# Designing a minibinder against a bacterial squalene cyclase domain protein

The target is a bacterial squalene cyclase C-terminal domain-containing protein.

Target sequence: MINVLEGLLEYERATGGTPQSREARKSGEEYLLKRKLFRRLSTGEPADERFLSFLHPNRWRYDVLRALDYFRSSAMLTGANPDPRLGEAVNHIRSRRLEDGTWSLDWRLPGRVWFEVDDGPGKPSRWVTLRAFRVLRWWET

Starting binder: QERVVLEAVRGVKGPVKSYEVYRVGPAYIVVLFAEEDGRIRPRLALKNLKNLTKAEEDRFIDTADALMRKYGLQ

Predicted complex (target, then binder):
């Protein structure tokens, strides 16, 4: 889901999109917002605790920081205000800030990466940290 | 600060050919130009990120974003 939304956003940014592509993107956003990015509709409980973990690069994996960064980028394109249903995910991001002001990488997908991105799982991550800073600035401004 | 640069250099595996230091309040961005597989590649190191004011955080993000664009980083 999230990779499709990211692709549709980039298409819309580059071309203006089509009525169909914009409606598809809006529908996918509502799917995530109904679930507050990480909750099951039926129970209200977290659907998968890995959605609350921080991963970089995400490749095909979903987490709430990736989703929040998507909603930030979407709002920058459309001028929309932040949706309050994102608030719990944002509070989760705030709660994970380390004493040194960074956010850690929780895990890394196996396989080669094209760039050295971080010091490894359990350690501060510059990419996770920058993504978190951008989301929080957006939310709090 | 020399300590910040030394710590950043130790986090890079290849020889560091040059570096740039950008200070934002108490925080630093170090751009390291290290040789890897016969090519020199830029890498960012972020240091001393606690106790930033909101204005310093804003400048830090803007500075990091500008450097990533300048050097073709994601």
């Amino acid at each position: 889901m999230i990779n499709v939304l990211e692709g549709l956003l980039e298409y819309e940014r580059a071309t203006g999109g089509t009525p169909q592509s914009r409606e598809a993107r809006k529908s996918g956003e509502e799917y995530l917002l109904k679930r507050k990015l990480f909750r099951r509709l039926s129970t209200g409980e977290p659907a998968d605790e890995r959605f609350l973990s921080f991963l970089h690069p995400n490749r095909w994996r979903y987490d709430v920081l990736r989703a929040l960064d998507y909603f930030r980028s979407s709002a920058m394109l459309t001028g929309a205000n932040p949706d309050p249903r994102l608030g719990e995910a944002v509070n989760h991001i705030r709660s994970r800030r380390l004493e040194d002001g960074t956010w850690s990488l929780d895990w890394r997908l196996p396989g080669r990466v094209w760039f050295e991105v971080d010091d490894g799982p359990g350690k501060p991550s510059r990419w996770v940290t920058l993504r978190a800073f951008r989301v929080l600035r957006w939310w709090e401004t | 600060q020399e300590r910040v640069v030394l710590e950043a250099v130790r986090g890079v595996k290849g020889p560091v050919k040059s570096y740039e230091v950008y200070r934002v309040g108490p925080a630093y961005i170090v751009v390291l130009f290290a040789e890897e597989d016969g090519r020199i590649r830029p890498r960012l190191a972020l240091k001393n990120l606690k106790n930033l004011t909101k204005a310093e955080e804003d400048r830090f993000i803007d500075t990091a974003d500008a450097l990533m664009r300048k050097y073709g980083l994601q």

All structures and binding outcomes here are computed by a model; none has been measured.

## E57Q+D62E

What happens when the binder's second helix takes E57Q+D62E? Predicted affinity is much higher. Q57 gives up a salt bridge to target R97 but still rests on target F133, while the longer E62 keeps its salt bridge to target R137 and now packs against it too.

The binder also shifts, gaining contact with target W114 and F115 and losing a salt bridge to target E116. The gain may owe something to either change or to the new pose. This pair becomes the baseline.

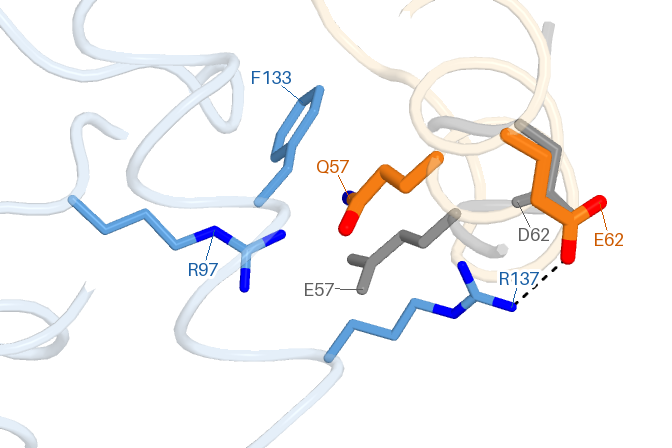
E57Q+D62E near target R97, F133 and R137, with old side chains gray, new ones orange and target residues blue. Here and below, any dashes link polar atoms that lie close in one sampled model; only those that persist from model to model count as bonds in the text.

## I61Y+M68E

How does the same helix take I61Y+M68E? Computed binding goes down sharply. I61 lies across target F133, R134 and R137; the bulkier tyrosine meets T129, L130 and F133 instead as the pose moves. E68 trades methionine's packing on target W127 for a salt bridge to R134, possibly a poor exchange for nonpolar contact.

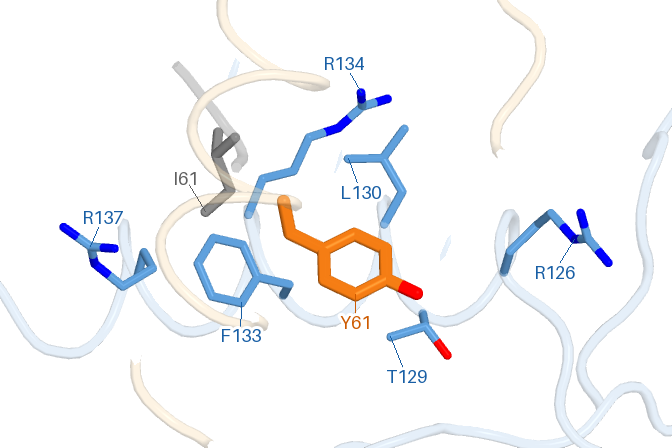
I61Y with target T129, L130, F133, R134 and R137.

## N51H+D65E

What about N51H in a loop, with D65E in the helix? The design scores below the baseline. N51 makes a backbone hydrogen bond with target D100, whereas histidine finds no stable contact. E65 keeps the salt bridge to target R134, but the binder shifts and loses packing on target W114 and F115.

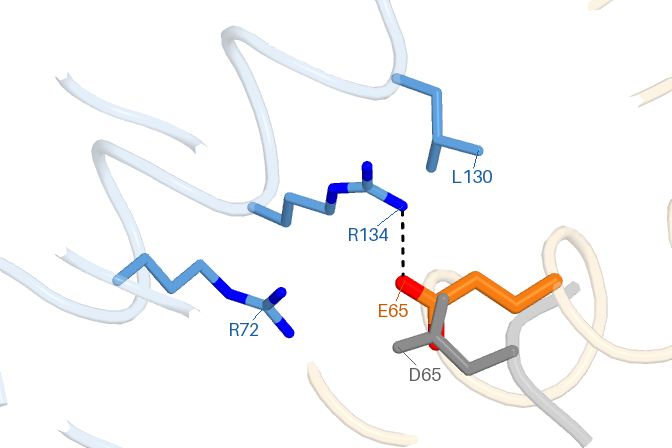
D65E beside target R72, L130 and R134.

## K13A+F60L

Do the smaller side chains of K13A+F60L help? They are expected to hurt. The binder's loop residue K13 packs on target W114 and forms a backbone hydrogen bond with it, while alanine only grazes it. In the helix, L60 keeps target L130 and adds F133, so the loop looks the likelier source of the loss.

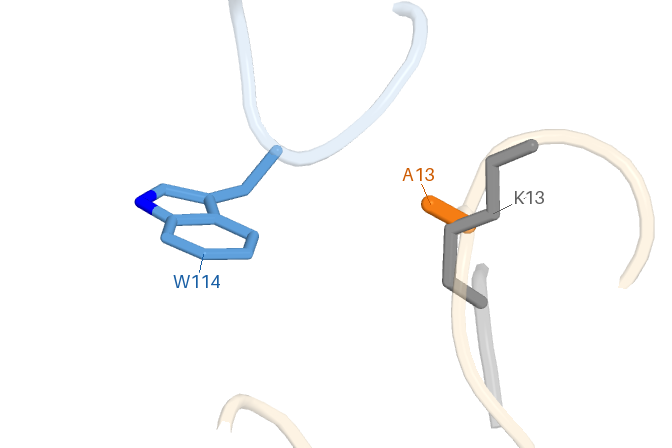
K13A next to target W114.

## K47N+L49I

Where does K47N+L49I lead? It gives a poorer predicted binder. On the binder's third strand, asparagine removes a positive charge close to target R126, but also gives up lysine's salt bridge to target E116. In the following loop, isoleucine touches target R126 and T129 just as leucine does. The lost bridge may outweigh the relief from repulsion.

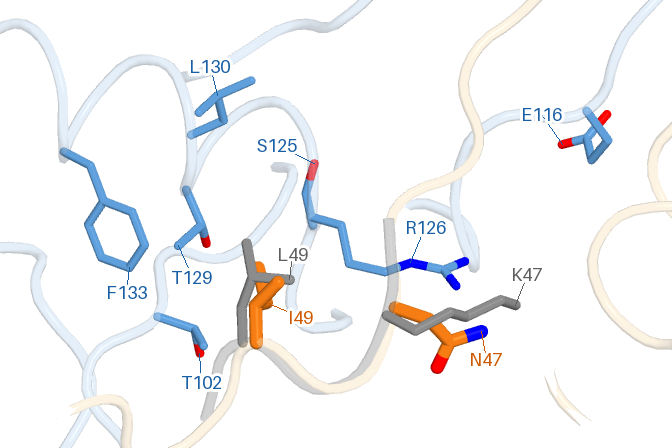
K47N+L49I among target residues including E116, R126 and T129.

## L44M+F60M

What do two methionines, L44M+F60M, do? Predicted affinity is essentially unchanged, and the baseline stays. On the third strand, M44 packs on target W127 as leucine does. M60 only brushes target L130, and contacts from binder E36 and M68 drop away, suggesting some tolerance at these positions.

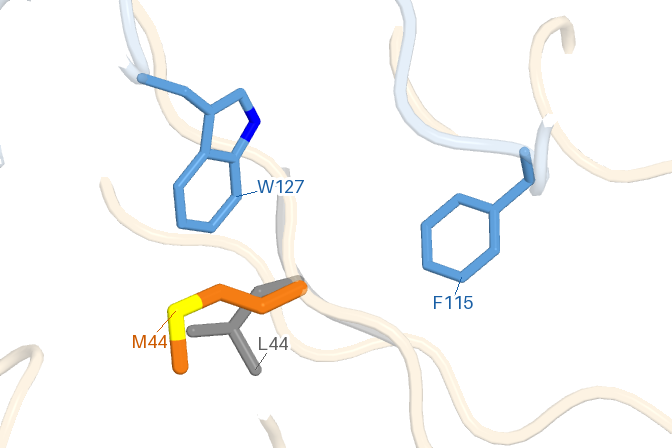
L44M near target F115 and W127.

## G11A+L46F

Is there room for G11A+L46F? The pair scores far below the baseline. In the binder's first helix, A11 keeps glycine's backbone hydrogen bond to target E116 and adds packing there. On the third strand, F46 retains leucine's backbone hydrogen bond to target R126 and its packing on R126, W127 and L130. These contacts do not explain the drop.

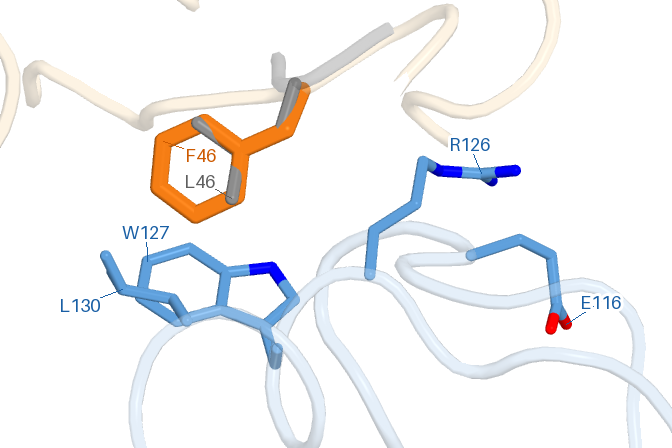
L46F with target E116, R126, W127 and L130.

## R43Y+F60I

How does R43Y+F60I fare? It is a much poorer predicted binder. On the third strand, tyrosine extends arginine's contact with target F115 to E116 and V117, while I60 moves from target L130 to F133. The pose shifts, and binder L46 loses its backbone hydrogen bond to target R126. The wider contact may come at the expense of the overall fit.

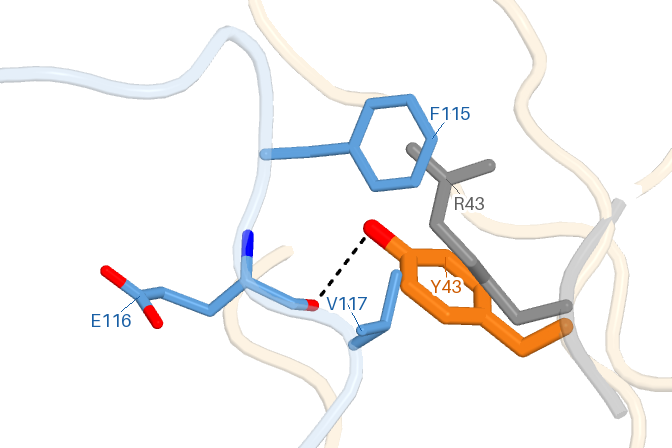
R43Y by target F115, E116 and V117, with the old binder laid onto the new pose.

## K54R+E62D

What follows from K54R+E62D, both in the second helix? Computed binding goes up. K54 hardly reaches target R137 and E140, but arginine, with its longer reach and broad charged tip, forms a salt bridge to E140. Position 62 returns to its original aspartate, losing packing on R137 but keeping the salt bridge, and binder D58 gains a backbone hydrogen bond to R137.

The new bridge is a plausible cause, though neither change is tested alone. The baseline is now the starting binder with K54R+E57Q.

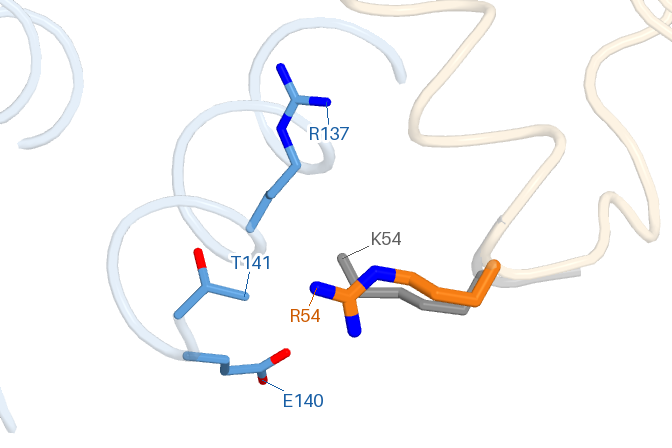
K54R alongside target R137, E140 and T141.

## R43V+L46F

Does the third strand accept R43V+L46F? Predicted affinity is far lower. V43 touches target W114 as well as F115, and F46 again keeps leucine's partners. Other binder residues gain packing too, so the contacts offer no clear reason for the loss.

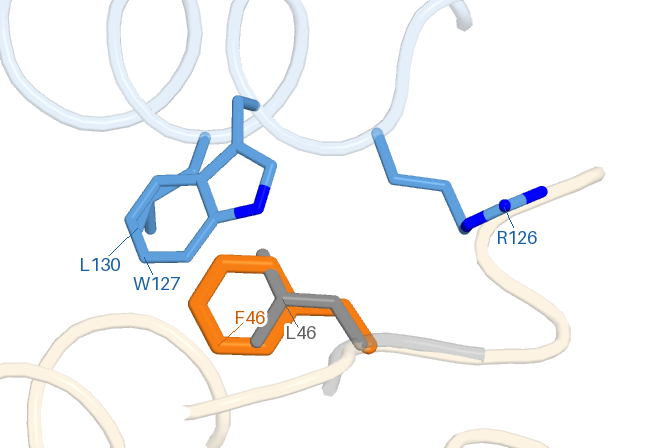
L46F against target R126, W127 and L130.

## V12M+L49F

What if two loop residues grow, with V12M+L49F? The pair is expected to hurt considerably. F49 adds target T102 and S125 to leucine's R126 and T129. However, M12 loses valine's light touch on target W114 and F115, and neighboring G11 loses its backbone hydrogen bond to target E116. Disturbing this loop may cost more than the ring adds.

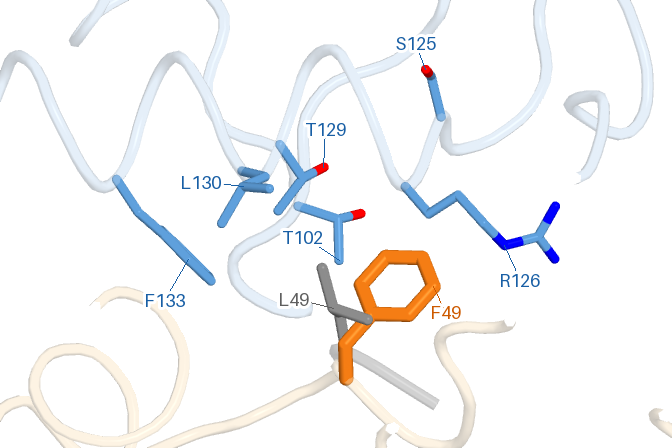
L49F with target residues including T102, S125, R126 and T129.

## K13R+I61F

And K13R+I61F? The design scores far below the baseline. The changes replace the lysine on target W114 and the isoleucine on target F133, R134 and R137. The model cannot place this binder with confidence, so its new contacts cannot be read.

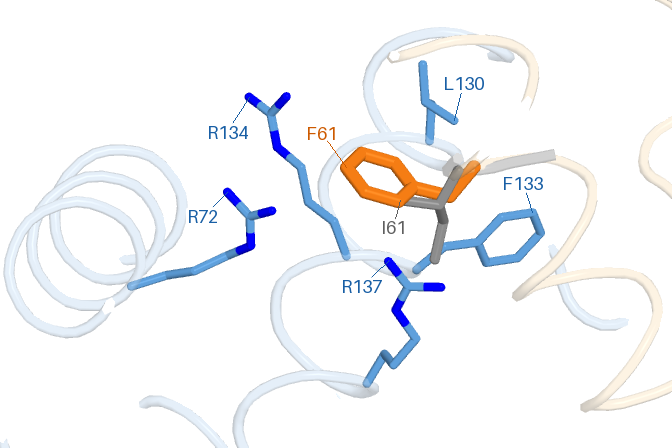
I61F near target L130, F133, R134 and R137.

## K50L+I61T

What comes of K50L+I61T? Computed binding goes down. In the loop, L50 packs on target D100 as lysine does, though without a positive charge beside that acid. T61 touches target L130, F133 and R134 and hydrogen-bonds to R137. Together with the aromatic variants, this suggests that isoleucine's size and nonpolar surface suit the site.

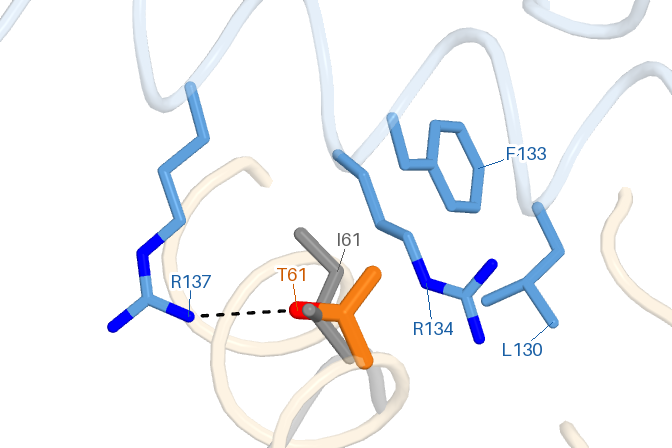
I61T among target L130, F133, R134 and R137.

## A45V+L46F

How do the strand neighbors A45V+L46F perform? Predicted affinity is much lower. Valine loses alanine's faint contact with target E116, and F46 once more keeps leucine's contacts. L46F has now accompanied a large drop with three different partners. The ring may fit poorly here, although it is never tested alone.

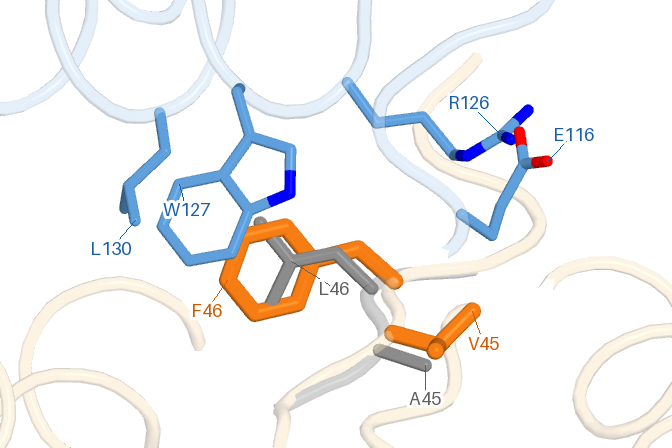
A45V+L46F with target E116, R126, W127 and L130.

## R43K+D65N

Do the conservative-looking changes R43K+D65N matter? They make a far poorer predicted binder. K43 leaves target F115 and only skims W114. Neutral N65 has a hydrogen bond to target R134 where aspartate has a salt bridge, and binder G11 loses its backbone bond to target E116. Any of these losses could contribute.

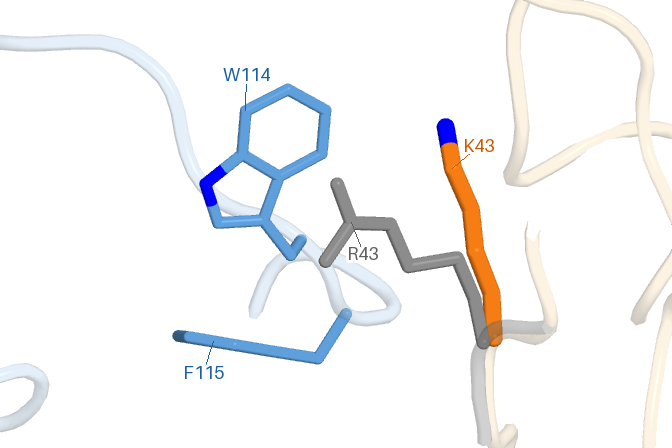
R43K beside target W114 and F115.

## V12G+K13R

What does V12G+K13R do to the binder's loop? It is expected to hurt. G12, like valine, makes only faint contact with target W114 and F115. R13 packs on target R112 and W114 but lacks lysine's backbone hydrogen bond, and the G11 bond to target E116 disappears too. Glycine's flexibility or arginine's bulk may unsettle the backbone pairing.

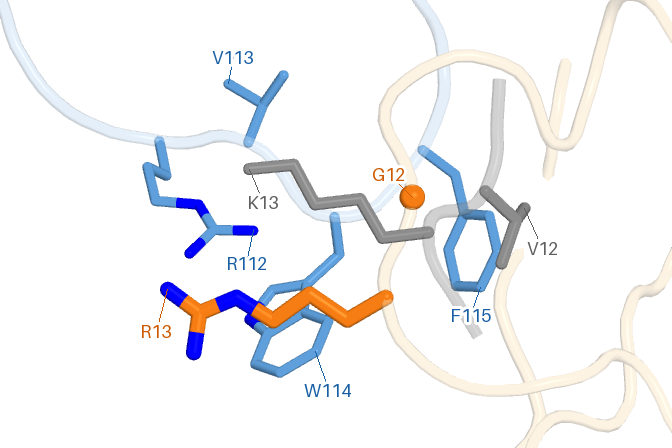
V12G+K13R along target R112, V113, W114 and F115.

## What this target wants from a binder

The best design carries K54R+E57Q. Its predicted affinity is much higher than the starting binder's, and its interface is modelled with confidence.

Final binder: QERVVLEAVRGVKGPVKSYEVYRVGPAYIVVLFAEEDGRIRPRLALKNLKNLTRAEQDRFIDTADALMRKYGLQ

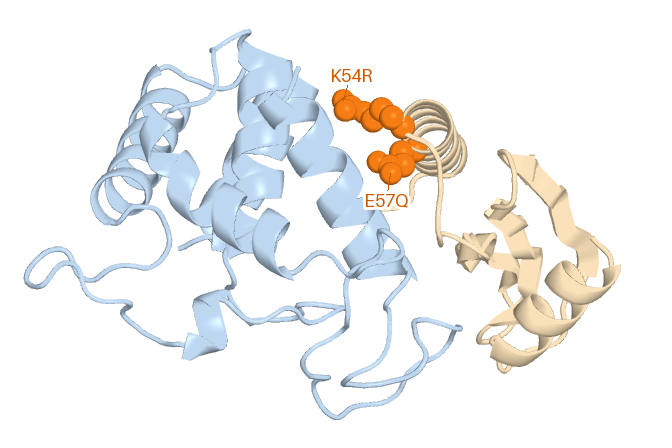
The whole final complex, with the target pale blue, the binder pale orange and side chains that differ from the start as orange spheres.

The predictions favor a nonpolar center with moderately sized side chains: binder L46 on target R126, W127 and L130, and binder I61 on target F133, R134 and R137. Binder L44, L49, F60, A64 and M68 extend this packing, and methionines at 44 and 60 appear tolerated together.

Around that center, they favor complementary charges, with binder R54 facing target E140, D58 and D62 facing R137, and D65 facing R134. Neutral Q57 rests on target F133. They also favor keeping the backbone hydrogen bonds from binder G11, K13 and N51 to target E116, W114 and D100, respectively, along with binder R43 against target F115.

The predictions argue against aromatic rings at binder positions 46 and 61, replacing R43 or D65, and disturbing residues 11 to 13. Since every step pairs two changes, these remain inferences, strongest where a position recurs with different partners.